Nanobody edits against a HigA family antidote protein

The target was an addiction module antidote protein of the HigA family.

Target sequence: MRKKRLEAIHPGEVLLEEFLKPMDLSQNRLALDISVPPRRINEIVLGKRSITADTALRLSAYFGTSARFWMGLQSQYDLDVKAAELGNRLTREVNPRENANRKDGRRPGRKQQVA

Starting nanobody, numbered sequentially along the chain: QVQLVESGGALVQPGGSLRLSCAASGFTVSKAYMRWYRQAPGKEREWVAAITAFRGRKTYEDSVKGRFTISRDDARNTVYLQMNSLKPEDTAVYYCAALVFYFSGGGLSVSPSLHWGQGTQVTVSS

Structure prediction before any mutation:
């Protein structure tokens, strides 16, 4: 399963728990059905490999999701991991453009400045 | 606005039971991958249980299997963690987390986001 217990949720966990397990679908059967090496699926499920656009398109065709669903999951994971790694460095190192515009009397923008 | 509010944490004797609640707003719990985590003093946050958006499949960390049960009540938009046979090592702050999916009748639009509650303290002590 996962080797690291982080708050971020790898898209491979979603693939395993939301798709493969409920459908009683093995990783090998998935790999065969979407014409990729079984190792690719296994590494994604273990959180060792990112979902690329190629894999996202194959999964979307197979499961009937959009490819953007898979790419979105990967993007969220990447942002969650990097945000945890950066900690407060982002706030220290980046001056939001909105602060330069505060003379206009506008209230602050979105709650999230990343993503 | 997505919010998760945990409740039900308490001081309980070993062998006792508690039910934690995670009330959700801003999304429907049946359309999210919902997880419980816990963090004991001085330790990293660890996964405890999950319930899937599709078909509500439940999974558990090995140390809580057979003792804890995750469930959800779609009418109340709430996820529960029933904790039985509690042990001192279950002492922790318990957090609810949601990976929120957006599904439409015409297709899936993905803007997944991971949200956390504030936590509720469970203490198992004599």
């Amino acid at each position: 399963m996962r080797k690291k217990r982080l708050e971020a949720i790898h898209p491979g966990e979603v693939l395993l728990e939301e798709f493969l397990k409920p459908m009683d679908l093995s990783q090998n059967r998935l790999a065969l059905d979407i014409s990729v090496p079984p190792r690719r699926i296994n590494e994604i499920v273990l959180g060792k490999r990112s979902i690329t656009a190629d894999t996202a398109l194959r999964l979307s065709a197979y499961f009937g999701t959009s490819a953007r669903f898979w790419m979105g999951l990967q993007s969220q994971y990447d942002l969650d991991v990097k945000a945890a790694e950066l900690g407060n460095r982002l706030t220290r190192e980046v001056n939001p453009r909105e602060n330069a515009n505060r003379k206009d009397g506008r209230r602050p923008g979105r709650k999230q400045q990343v993503a | 606005q997505v919010q998760l509010v945990e409740s039900g944490g308490a001081l309980v004797q070993p062998g006792g039971s508690l039910r934690l609640s995670c009330a959700a707003s801003g999304f429907t719990v049946s359309k999210a991958y919902m997880r419980w985590y816990r963090q004991a003093p001085g330790k990293e946050r660890e996964w405890v249980a999950a319930i899937t958006a599709f078909r509500g499949r439940k999974t558990y960390e090995d140390s809580v299997k057979g003792r804890f049960t995750i469930s959800r009540d779609d009418a109340r938009n709430t996820v529960y963690l029933q904790m039985n046979s509690l042990k001192p090592e279950d002492t922790a702050v318990y957090y609810c987390a949601a990976l929120v999916f957006y599904f439409s009748g015409g297709g899936l639009s993905v803007s997944p986001s991971l949200h956390w509650g504030q936590g509720t303290q469970v203490t198992v002590s004599s």

All structures and changes in binding described here were predicted, not measured.

In round 1, the Y33T+L99D+V110P form was predicted to perform worse against the target than the starting design, which served as the reference (the best design so far). Binder Y33 in CDR1 had hydrogen-bonded to target E13 and rested against E17 and E18. In CDR3, L99 had lain against target I9 and L73, while V110 only grazed the surface. The variant could not be placed reliably. Shortening the tyrosine and putting a charge beside hydrophobic residues were both plausible costs.

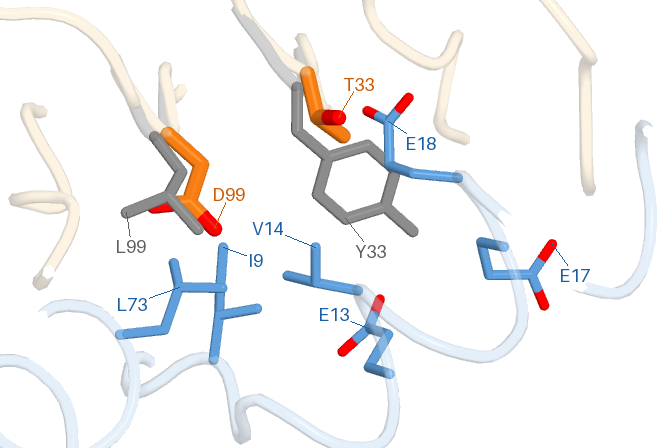
Y33T and L99D overlaid on the earlier pose near target I9, E13, E18 and L73, with old side chains gray, new ones orange and target residues blue. Each close-up shows one of several predicted models, with close polar atoms joined by dashes; the discussion ignores those that don't recur across predictions.

Carrying A53F+L99I+L114V in round 2, the binder was expected to bind worse than the reference. The backbone of binder A53 in CDR2 had hydrogen-bonded to target E18, and CDR3 residues L99 and L114 had both touched target I9. No dependable pose emerged. All the replacements were hydrophobic, which suggested that size and branching mattered somewhere among these sites.

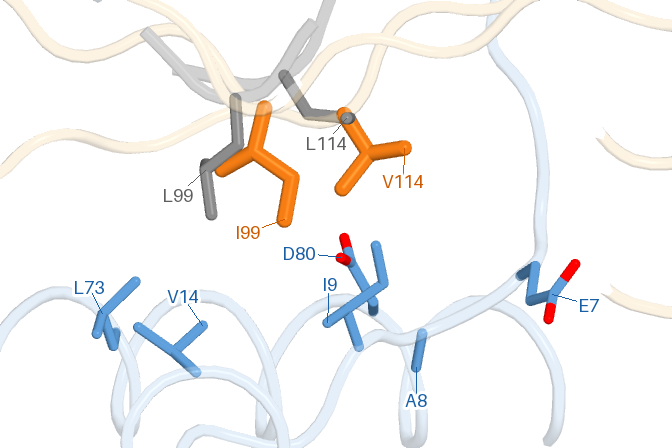
L114V and L99I beside target E7, I9, V14 and L73.

In round 3, the Y33K+F54Y+L99I variant's predicted affinity sank far below that of the reference. Binder F54 had met target E18 through a backbone hydrogen bond and packing, and L99 had bridged target I9 and L73. Lysine might have seemed suited to the target glutamates around Y33, but it could not reproduce a flat ring with a hydroxyl at its tip. With the variant's placement uncertain, that explanation remained an inference.

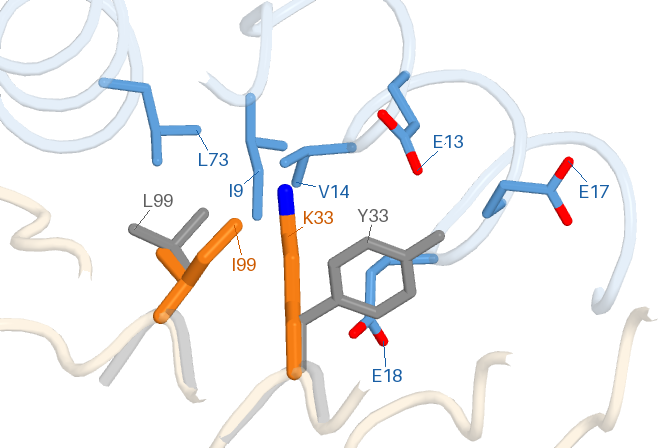
Y33K and L99I overlaid on the earlier pose near target I9, E13, E17, E18 and L73.

The G107K+S109D variant of round 4 gained a great deal of predicted affinity and became the reference. Neither CDR3 position had held a consistent contact before. Now binder K107 lay against target T65 and S66, while D109 hydrogen-bonded to target S66 and formed a salt bridge with R68. Elsewhere, binder Y37 in the framework engaged target E7, and binder R55 settled against target P22. An acid suited the neighbouring hydroxyl and positive charge, and lysine offered packing surface that glycine lacked, so either edit could have contributed.

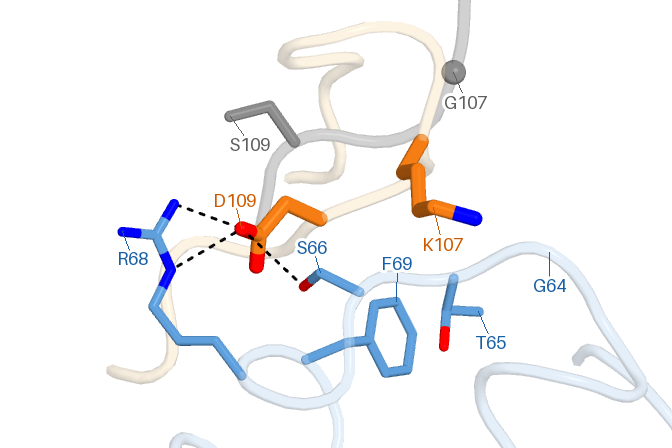
S109D and G107K in an overlay of the two binders, beside target T65, S66 and R68.

I read R35H+A53Y, in round 5, as a large loss for predicted binding relative to the reference. Binder R35 in CDR1 had formed a salt bridge with target E13 and touched I9, while the A53 backbone had bonded to target E18. The variant had no trustworthy pose. Histidine, shorter and mostly neutral, probably could not maintain the salt bridge, and tyrosine may have crowded a site that had held only a methyl group.

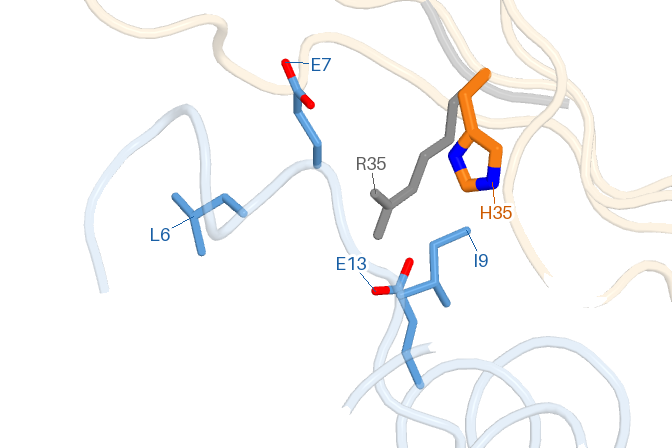
R35H overlaid on the earlier pose near target L6, E7, I9 and E13.

In round 6, the Y33F+R57K+L114R form performed far worse than the reference in the predictions. Phenylalanine kept the ring of binder Y33 but lacked the hydroxyl for bonding to target E13. Binder R57 had leaned on target K21 and P22, and L114R introduced a charge where leucine had covered target I9. The new contacts could not be established, leaving each edit a possible cause.

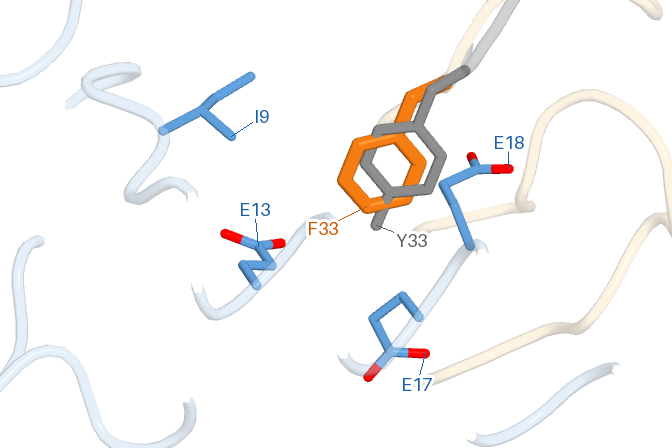
Y33F among target I9, E13, E17 and E18.

With T52Y+T59V+L108T in round 7, the binder was predicted to bind much more weakly than the reference. In CDR2, T52 had nestled against target E17 and E18, whereas T59 scarcely reached E17. Binder L108 had made backbone-to-backbone hydrogen bonds with target G64 and S66 while contacting T65 and F69. No reliable complex resulted. A small polar residue at 108 may have loosened that anchor, or tyrosine may have been too bulky at 52.

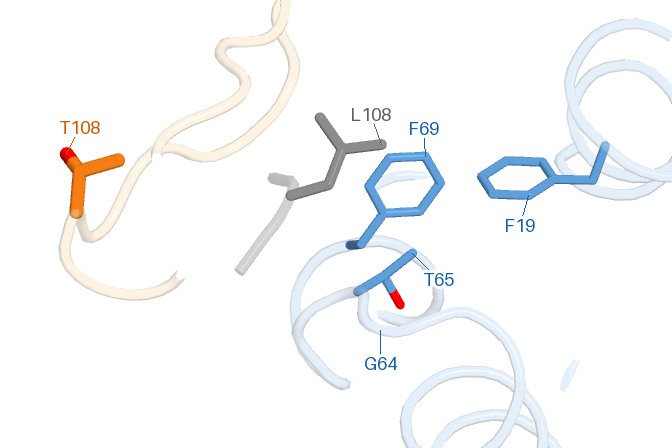
L108T overlaid on the earlier pose near target F19, G64, T65 and F69.

In round 8, the R55W+L99A+V110I variant's computed affinity fell far below that of the reference. Binder R55 had hydrogen-bonded to the backbone of target P22. Binder L99 and V110 had both contacted target L73, with V110 also reaching F69. Alanine would have left less of this hydrophobic patch covered, though without a settled pose its effect could not be separated from those of the two larger side chains.

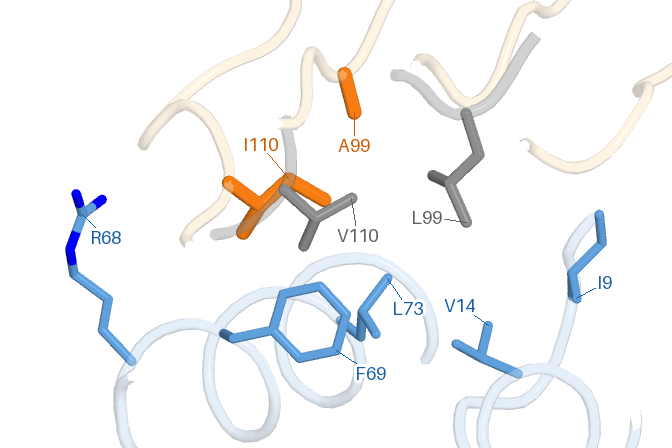
V110I and L99A beside target I9, R68, F69 and L73.

The Y102F+S104V+S113Q variant of round 9 gained predicted affinity and replaced the reference. Binder Y102 had hydrogen-bonded to target R68, which F102 merely brushed, and position 104 had no lasting contact in either form. Q113 rested against target Q76 in place of the serine's hydrogen bond. Binder R55 and K107 also lost their packing against target P22 and S66, respectively. These contacts did not readily explain the gain.

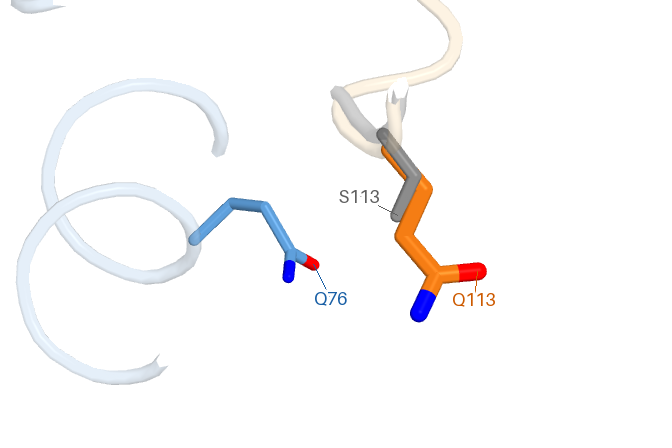
S113Q beside target Q76.

I took F102Y+K107G+Q113S, in round 10, to be a large predicted loss for binding against the reference. Each edit restored a starting residue. Binder Y102 did not recover its bond to target R68, G107 lost target T65, and S113 only skimmed target Q76. Binder L108 also lost its backbone bond to target G64, and V110 no longer packed against target F69 and L73. A flexible glycine may have unsettled this stretch of CDR3, although that edit was not tested alone.

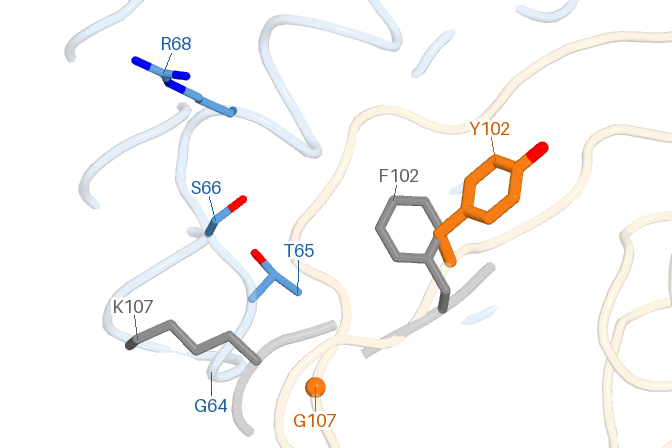
K107G and F102Y near target G64, T65, S66 and R68.

In round 11, the Y33I+L108Y+P112N form was modelled as performing far worse than the reference. Binder Y33 had been hydrogen-bonding to target R5 as well as E13, L108 had held the target's G64 to S66 loop, and P112 had sat against target G72. The variant's position was unresolved. Isoleucine could not supply the side-chain bonds, tyrosine may have overfilled the leucine's site, and asparagine probably made CDR3 less rigid.

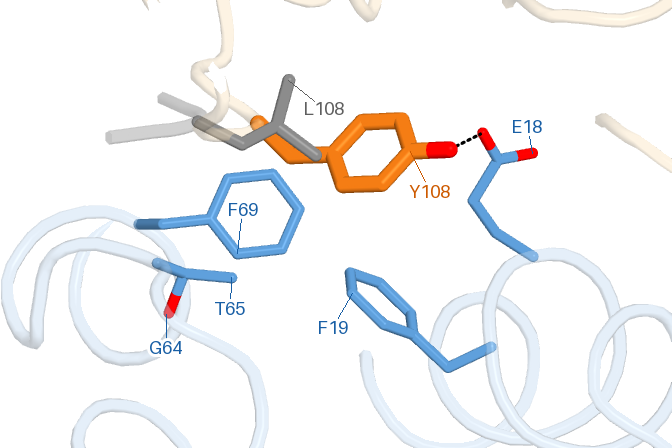
L108Y among target E18, F19, G64, T65 and F69.

Carrying F54I+V100I in round 12, the binder was expected to bind much like the reference, which was retained. Binder F54 by then had no persistent contact, whereas I54 made a backbone hydrogen bond to target E18 and touched P22. Position 100 did not engage the target in either form, though neighbouring F101 picked up target V14. The added contacts brought no evident advantage.

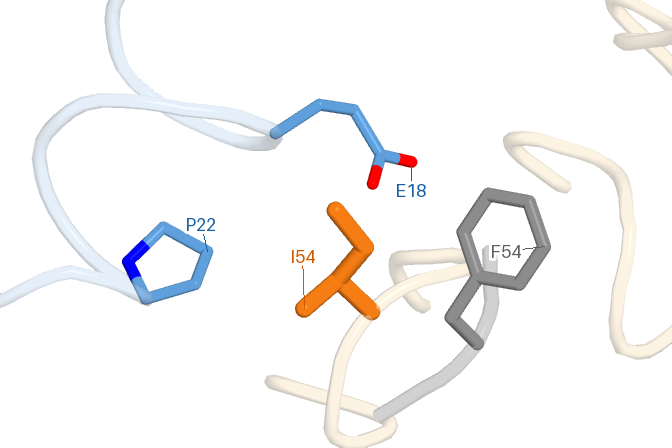
F54I beside target E18 and P22.

In round 13, the R35H+R57K+P112S variant's predicted affinity dropped far beneath that of the reference. Binder R35, despite lying near the like charge of target R5, had paired with E13, bonded to the L6 backbone and touched I9. Binder R57 had contacted target K21 and P22, and P112 had covered target G72. No convincing pose was found. Each position had already been edited in a losing combination, which raised suspicion of all three without singling one out.

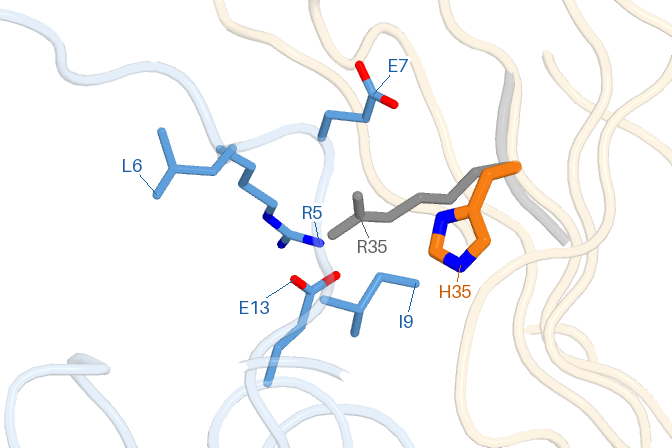
R35H overlaid on the earlier pose near target R5, L6, I9 and E13.

The F54I+K58P+S111N variant of round 14 gained affinity in the predictions and became the reference. None of these binder positions held a stable target contact before or after, so the contacts offered no explanation. Proline might have stiffened the end of CDR2. F54I had also appeared in the neutral round 12, and its own contribution remained unclear.

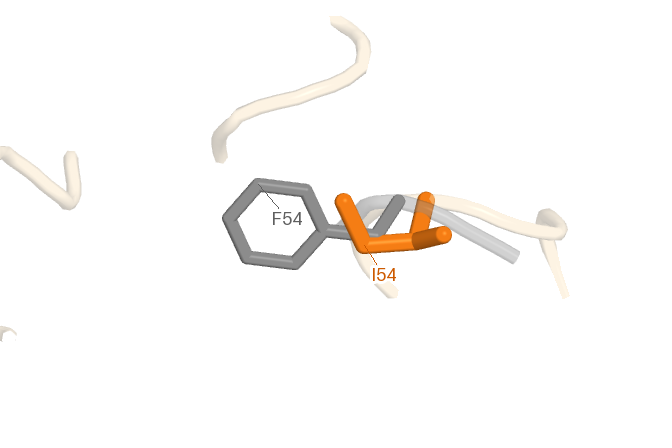
F54I, with no target residue near enough to be drawn.

I saw L99D+F101Y, in round 15, as a large loss for predicted binding compared with the reference. Binder L99 had spanned target I9 and L73, and F101 had lain against target E18 and F69. The variant could not be positioned with confidence. Both edits added polarity to nonpolar side chains at the interface, and stripping water from an aspartate there was a likely penalty.

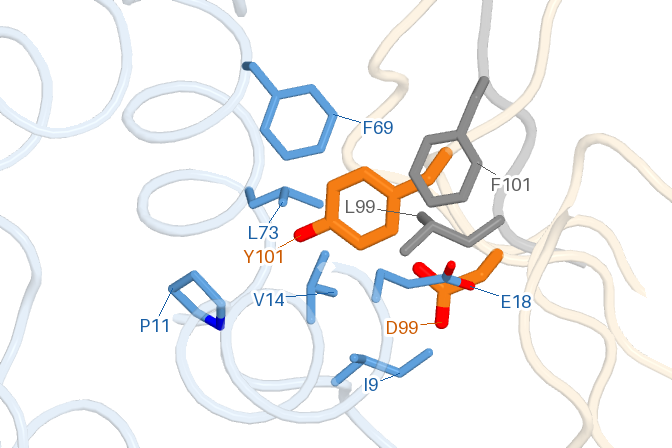
F101Y and L99D overlaid on the earlier pose near target I9, E18, F69 and L73.

The best design came from round 14 and carried F54I+K58P+Y102F+S104V+G107K+S109D+S111N+S113Q. It was predicted to bind far better than the start, with a confidently modelled interface.

Final sequence: QVQLVESGGALVQPGGSLRLSCAASGFTVSKAYMRWYRQAPGKEREWVAAITAIRGRPTYEDSVKGRFTISRDDARNTVYLQMNSLKPEDTAVYYCAALVFFFVGGKLDVNPQLHWGQGTQVTVSS

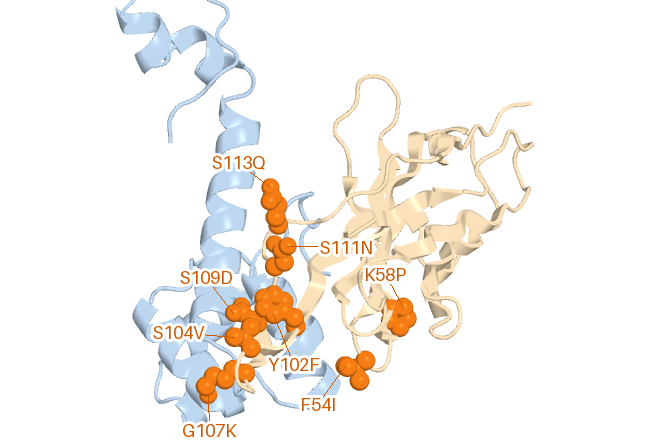
The whole final complex, with the target pale blue, the binder pale orange and side chains that differ from the start as orange spheres.

The predictions favored a binder that met target E13 with a tyrosine at 33 and a long, positive arginine at 35, and kept small residues at 52 and 53 beside target E17 and E18. They favored hydrophobic cover from binder L99, F101, L108, V110 and L114 over target I9, F69 and L73, with proline at 112 against target G72. The largest gain came from pairing lysine at 107 with aspartate at 109 along target T65 and S66, although the salt bridge to R68 was absent from the final model. Framework residues Y37, R45 and W116 held target E7 but were never varied.

The predictions disfavored every combination that replaced Y33, R35, L99, L108 or P112, put an aromatic residue at 52 or 53, placed a charge at 99 or 114, or returned glycine to 107. Because edits always came in groups, these preferences were inferred from combinations. Every predicted gain came from editing peripheral or unengaged loop positions while leaving the central side chains in place.